Researcher: The target is the HigB toxin protein from Actinomycetes, with this sequence: MQIEYGDEDLRRLAEDRDITSLRWERAVIAAYRKKLQIVDGAMDMRDLRAMRSVGLERIDTGSAENCYSIRLNEGYRLAFALRLEDADLVVVVLELVDVSVKGGVR

The starting design is a nanobody, numbered sequentially along its chain: QVQLQESGGGLVQPGGSLRLSCAASGFTFSLYSMRWYRQAPGEEREFVAFIGLIGGNTNYADSVKGRFTISRDNGKNTLYLQMNSLKPEDTAVYFCVAEGSRSGGSWGQGTQVTVSS

In silico complex, binder last:
């Protein structure tokens, strides 16, 4: 599937392996890069859904966008939207979500 | 065409408060992380605050932590910056930024914040 980015830091981390970020631990960044390769290599969402270790889940954001997440590690998930552009499926990478902090939005 | 328009700046005394707004159009606002930057005269632009798609993912420059709060309303395509306990050092033009593949690093025109006695 084609990949686009809603976040510049996530785009830079994906496109240059030498780039670091203070927003996340190194292990989270490594997991992010690894899971992106899986998403890039998938033909469609059925491929991701069939991979139980990926832990594909739908996110209800209250918006019209089709949003999903996949597991990075115990503490983080990768959130993305799925869009159809000229008959091509496009994954828009949105956010690395800290799921260890339940109700963390205060 | 990506468009960002900041508002809410002004002159305020030290210790005062302001709320900045950034109206967004020409892109799917809900799919992009958003940032505030500021620039004082003769200085380079400085990161202020970040907010992700799910409003719990925020980050702030050390100089504004505990005083500034970034928020967004995806239903109104609007980004906010609540600025409390303002200091003369906060005097700058404030810019909102949408950064990502389709946004191309689009910036608004800026809104002036002046903190002075």
């Amino acid at each position: 599937m084609q990949i686009e980015y809603g976040d510049e830091d996530l785009r830079r981390l994906a496109e240059d392996r030498d780039i670091t970020s203070l927003r996340w631990e190194r292990a989270v960044i490594a997991a992010y890069r690894k899971k992106l390769q899986i998403v890039d290599g998938a033909m469609d969402m059925r491929d991701l859904r069939a991979m139980r270790s990926v832990g594909l889940e739908r996110i209800d954001t209250g918006s019209a966008e089709n949003c999903y997440s996949i597991r990075l590690n115990e503490g983080y998930r990768l959130a993305f939207a799925l869009r159809l552009e000229d008959a091509d499926l496009v994954v828009v990478v949105l956010e690395l979500v800290d799921v260890s902090v339940k109700g963390g939005v205060r | 065409q990506v468009q960002l328009q900041e508002s809410g700046g002004g002159l305020v005394q030290p210790g005062g408060s302001l709320r900045l707004s950034c109206a967004a159009s020409g892109f799917t606002f809900s799919l992009y992380s958003m940032r505030w930057y500021r620039q004082a005269p003769g200085e380079e632009r400085e990161f202020v605050a970040f907010i992700g798609l799910i409003g719990g993912n925020t980050n702030y420059a050390d100089s504004v932590k505990g005083r500034f709060t970034i928020s967004r309303d995806n239903g109104k395509n609007t980004l906010y910056l609540q600025m409390n306990s303002l200091k003369p050092e906060d005097t700058a033009v404030y810019f909102c930024v949408a950064e990502g593949s389709r946004s191309g690093g689009s910036w608004g025109q800026g809104t002036q914040v002046t903190v002075s006695s």

How does it sit on the target?

Modeller: The prediction finds no reliable placement for it. All structures and binding outcomes here are computed, with none measured experimentally.

Researcher: What does T28Q/S30R do in the nanobody's CDR1?

Modeller: It is expected to reduce affinity. Both side chains get longer and one gains a positive charge, but the binder remains unplaced, so no contact explains the drop.

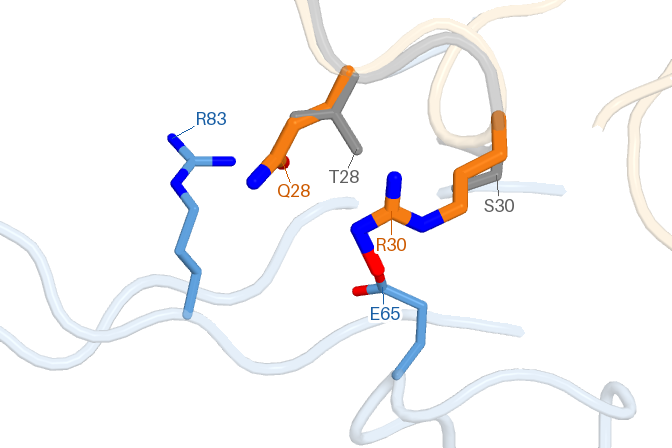
T28Q/S30R with target E65 and R83; close-ups show old side chains in gray, new ones in orange and target residues in blue. The close-ups each come from a single predicted structure, whose polar contacts are dashed; the description keeps to bonds found in a majority of the models.

Researcher: And I54K/R102Y, in CDR2 and CDR3?

Modeller: This candidate comes out behind the start in the prediction. CDR2 gains a charge and CDR3 loses one, again without a dependable pose to interpret.

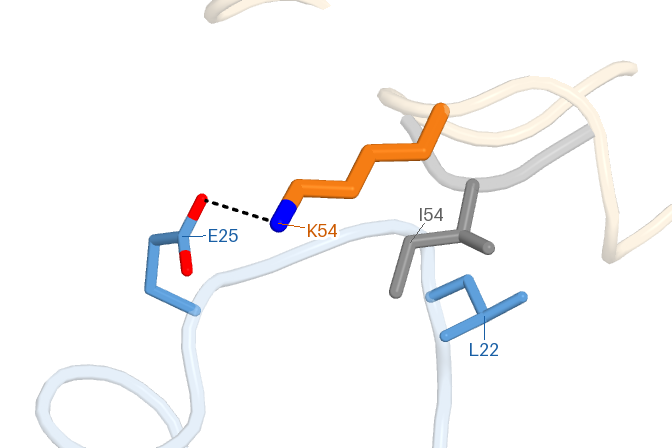
I54K with target L22 and E25, the old binder overlaid on the new pose.

Researcher: What about L53A/E99D, in the same loops?

Modeller: The modelled interaction gets much stronger, and a defined pose appears. In CDR2, A53 rests against target L94 and its backbone hydrogen-bonds to target E95, both on a strand. In CDR3, D99 lies against target D7 and E8 and bonds to the E8 backbone, despite D7's like charge. Shorter side chains may let the loops approach, though neither mutation can be credited alone. This becomes the best design so far.

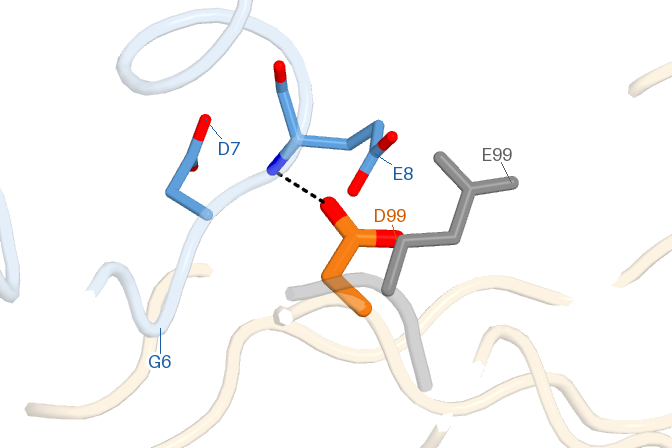
E99D with target G6, D7 and E8.

Researcher: Building on that, how does L31K/S33H fare in CDR1?

Modeller: It is expected to reduce affinity sharply, and the pose becomes uncertain. L31 was nestled against target E65, R83, V92 and L94, while S33 hydrogen-bonded to target G6 and D7. Lysine probably suits that partly hydrophobic patch poorly, though histidine may contribute too.

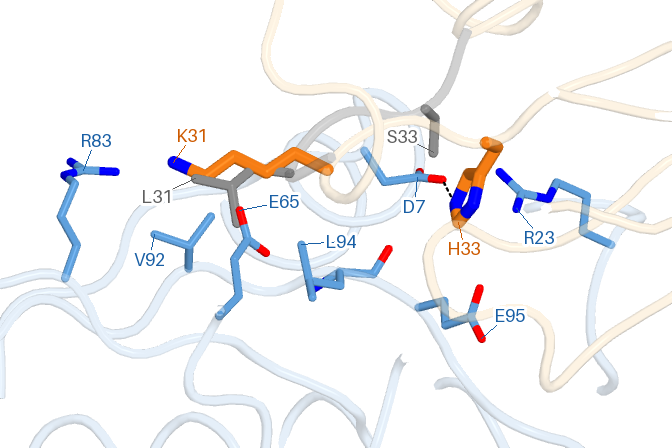
L31K/S33H with target D7, R23, E65, R83, V92, L94 and E95.

Researcher: And R35H/G55F, across CDR1 and CDR2?

Modeller: The modelled interaction gets much weaker. H35 loses arginine's salt bridge to target D9. Where glycine only grazed target E95, F55 reaches A79, E95 and V97, but the pose shifts and binder A53 loses its hold on target L94 and E95. The new contacts apparently cannot repay those losses.

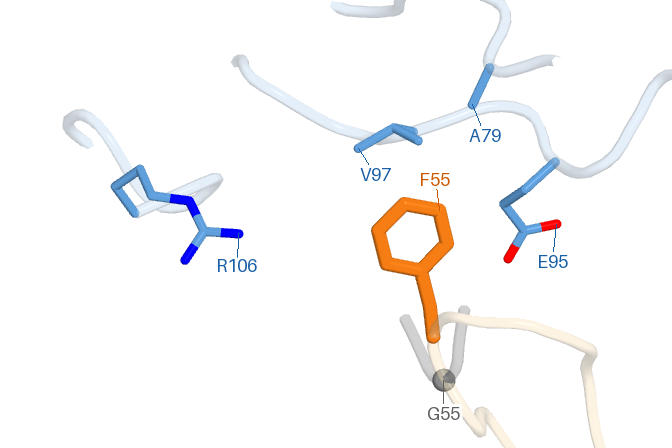
G55F with target A79, E95, V97 and R106.

Researcher: What happens with F50W/G52S in CDR2?

Modeller: It falls far behind in the prediction. W50 keeps phenylalanine's contact with target R23 and adds a hydrogen bond to target D7. S52 bonds to target E95, which glycine hardly reached. However, the backbones of binder A53 and I54 let go of E95, so the new bonds may come at the cost of the loop's fit.

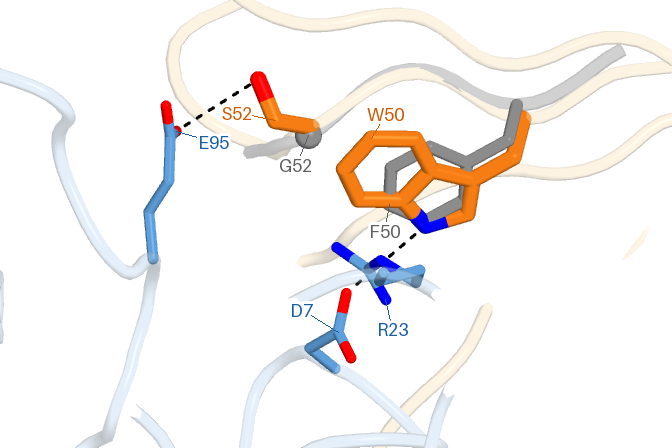
F50W/G52S with target D7, R23 and E95.

Researcher: Further along that loop, what about I54Y/G56P?

Modeller: Affinity is expected to drop. Isoleucine touched target T61 and E95, and Y54 also covers I59, A79, L94 and V97. But binder positions 53, 54, 56 and 57 lose their backbone bonds to E95. Proline has no backbone NH to donate, which could explain part of that.

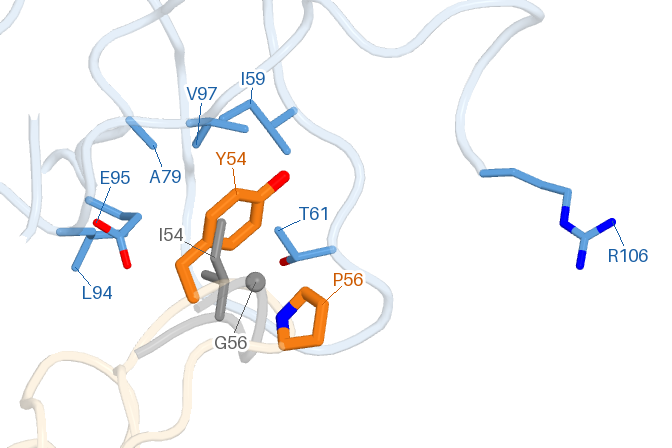
I54Y/G56P with target I59, T61, A79, L94, E95, V97 and R106.

Researcher: And G52D alone?

Modeller: The modelled interaction weakens greatly. Aspartate puts a negative charge against target E95, and binder A53 loses its contacts with target L94 and E95. Repulsion is plausible, but neutral serine accompanied a similar disruption, so lack of room may be the broader problem.

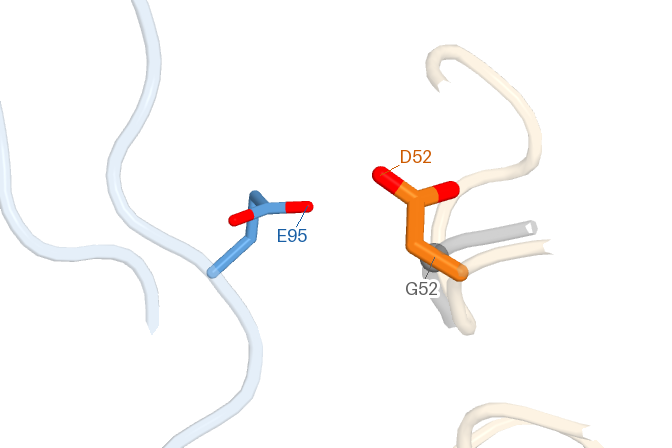
G52D with target E95.

Researcher: How does G55E/D99P do?

Modeller: It comes out far behind in the prediction, with no trustworthy pose. Glutamate adds an acid where glycine skirted target E95, and proline replaces the aspartate that bonded to target E8's backbone. Either could be responsible.

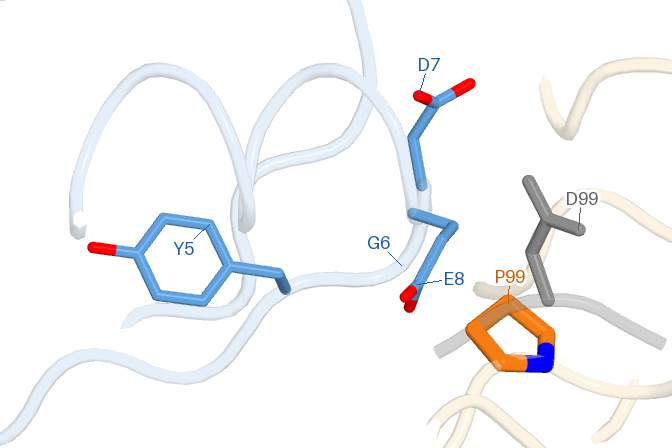
D99P with target Y5, G6, D7 and E8.

Researcher: And L31R/G55S?

Modeller: A large loss of affinity is expected, and the binder no longer settles in place. Arginine brings a positive charge to where leucine met target R83, V92 and L94. That echoes the lysine candidate, although serine may also restrict CDR2.

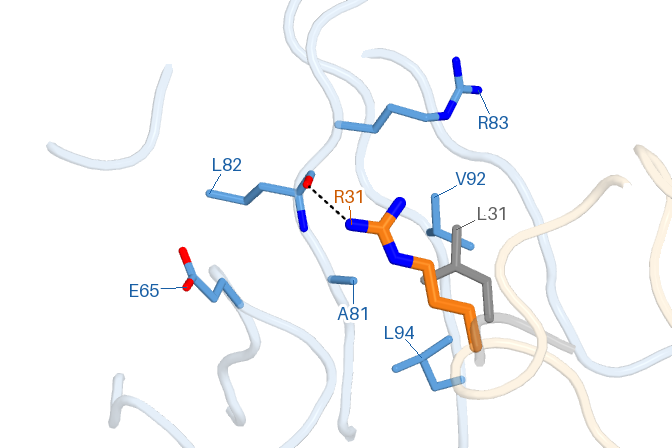
L31R with target E65, A81, L82, R83, V92 and L94.

Researcher: What does G52H do?

Modeller: The modelled interaction gets far weaker, and the pose is lost. Histidine is not acidic, so repulsion from target E95 cannot be the common cause here. The loop probably needs glycine's small size or backbone freedom.

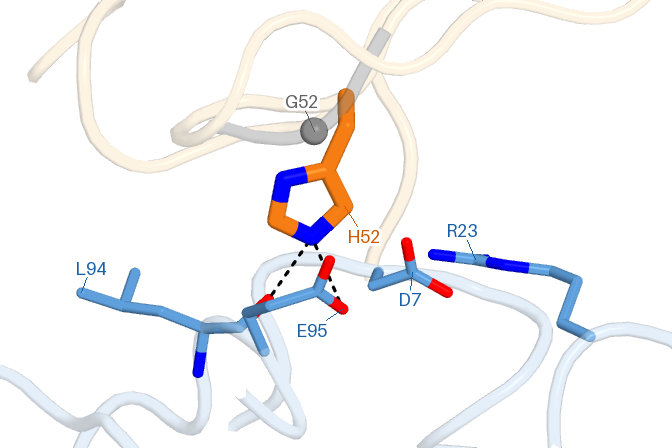
G52H with target D7, R23, L94 and E95.

Researcher: What about I54L/G56Y in CDR2?

Modeller: This candidate comes out ahead in the prediction. L54 packs against target L94, where isoleucine met T61 and E95. Y56 adds a ring against target E95, V97 and V105. Both positions keep their backbone bonds to E95, although binder A53 loses its own. Covering hydrophobic surface while preserving most of that bonding probably helps. The pair joins the best design so far.

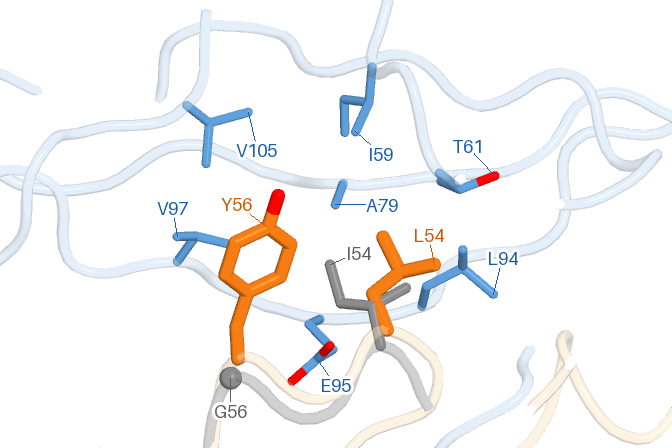
I54L/G56Y with target I59, T61, A79, L94, E95, V97 and V105.

Researcher: From there, what does Y32R/N57R do in CDR1 and CDR2?

Modeller: It is expected to reduce affinity greatly. R32 only brushes target G6, where tyrosine sat snugly. R57 reaches target W24, but gives up asparagine's side-chain bonds to target E95 and the L96 backbone, and approaches the like-charged target R23. Binder R102 also loses its salt bridges to target E4 and E85.

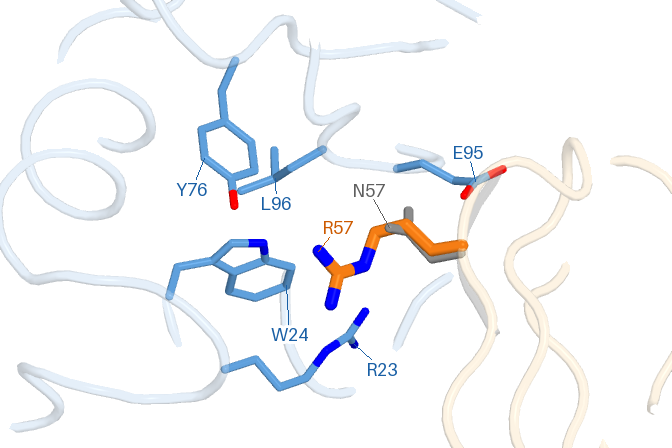
N57R with target R23, W24, Y76, E95 and L96.

Researcher: And S33L in CDR1?

Modeller: The modelled interaction gets stronger, so it is carried forward. Leucine gives up serine's hydrogen bond to target D7, but still lies against D7 and keeps the backbone pairing with target G6. Binder D99 also stops pressing on the like-charged D7. That relief or better filling of space may help, though the contacts do not settle it.

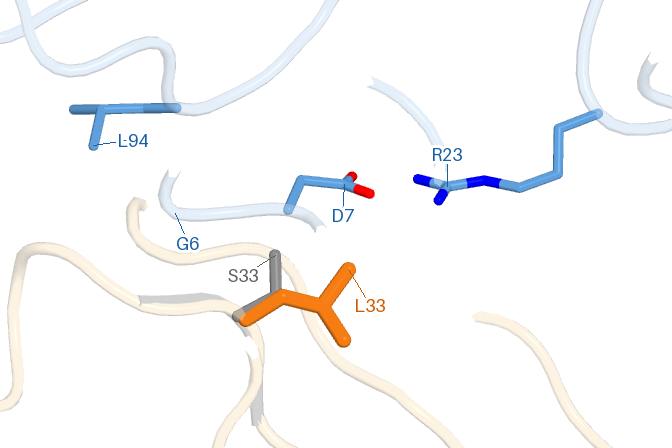
S33L with target G6, D7, R23 and L94.

Researcher: How does G52L/D99G fare?

Modeller: It lands far behind in the prediction, without a reliable pose. Leucine adds bulk near target E95, and glycine removes the side chain that lay against target E8. Earlier results at binder position 52 suggest leucine could be enough, leaving D99's role uncertain.

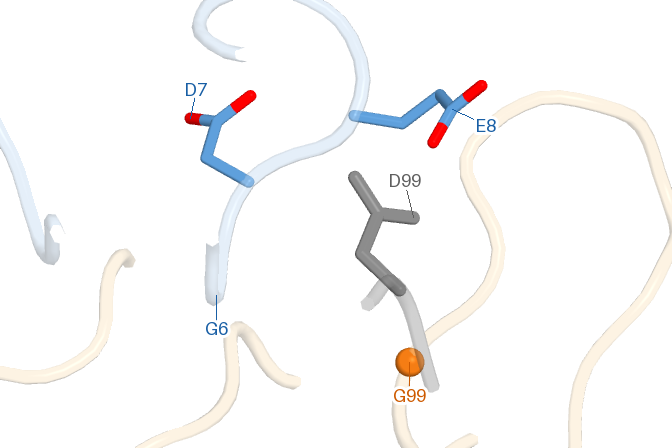
D99G with target G6, D7 and E8.

Researcher: And N57F/R102I?

Modeller: Affinity is expected to fall steeply. F57 keeps its backbone bond to target E95, but its ring cannot replace asparagine's bonds to E95 and L96. In CDR3, I102 loses arginine's salt bridge to target E85. Both mutations remove polar pairings, so their shares cannot be separated.

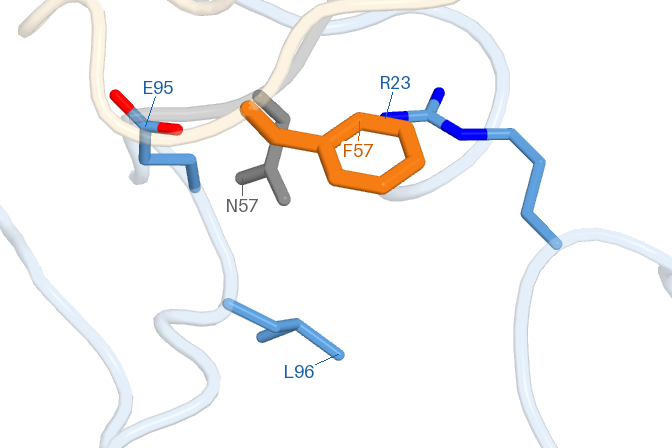
N57F with target R23, E95 and L96.

Researcher: What about L31F?

Modeller: Predicted affinity is essentially unchanged, so leucine stays. Phenylalanine covers the same target residues, E65, R83, V92 and L94, and adds A81. The patch seems to accept a larger hydrophobic group without rewarding it.

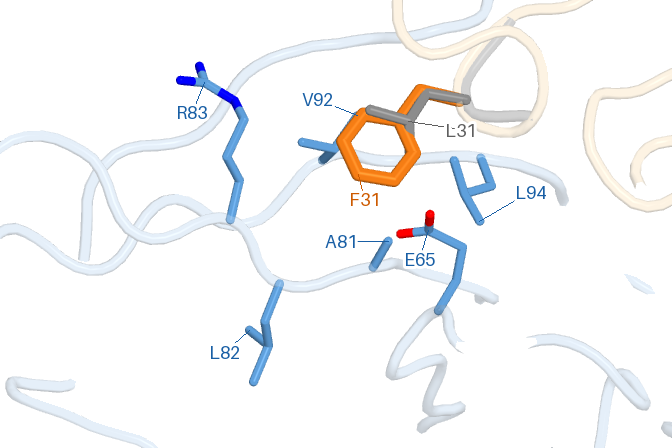
L31F with target E65, A81, L82, R83, V92 and L94.

Researcher: Which design is best overall?

Modeller: The one carrying S33L/L53A/I54L/G56Y/E99D, which has a confidently modelled interface and is predicted to bind far more strongly than the start. Its sequence is: QVQLQESGGGLVQPGGSLRLSCAASGFTFSLYLMRWYRQAPGEEREFVAFIGALGYNTNYADSVKGRFTISRDNGKNTLYLQMNSLKPEDTAVYFCVADGSRSGGSWGQGTQVTVSS

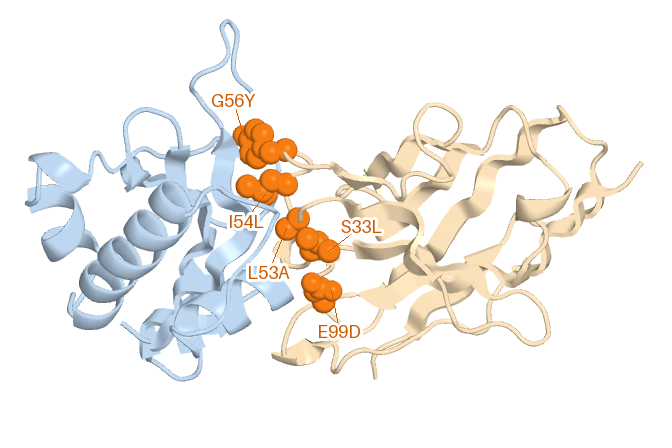
The final complex, with the target pale blue, the binder pale orange and side chains that differ from the start as orange spheres.

Researcher: So what does this target want from a binder?

Modeller: The predictions favor a CDR2 whose backbone, from binder positions 54 to 57, hydrogen-bonds to target E95. That goes with glycine at 52 and 55, a small A53 and a hydrophobic L54 against target L94, an aromatic Y56 over target V97 and V105, and a polar N57 bonding to target E95 and L96.

In CDR1, they favor leucine or phenylalanine at 31 against target V92 and L94, Y32 on target G6, and leucine at 33 beside target D7. Around these, the best design pairs R35 with target D9, D99 with the target E8 backbone and R102 with target E85, though those positions only ever changed alongside others.

The clearest thing to avoid is a side chain at binder position 52. With less certainty, the predictions also disfavor positive charge at 31, replacing G55, proline at 56, and extra contacts gained at the expense of the backbone bonding to target E95.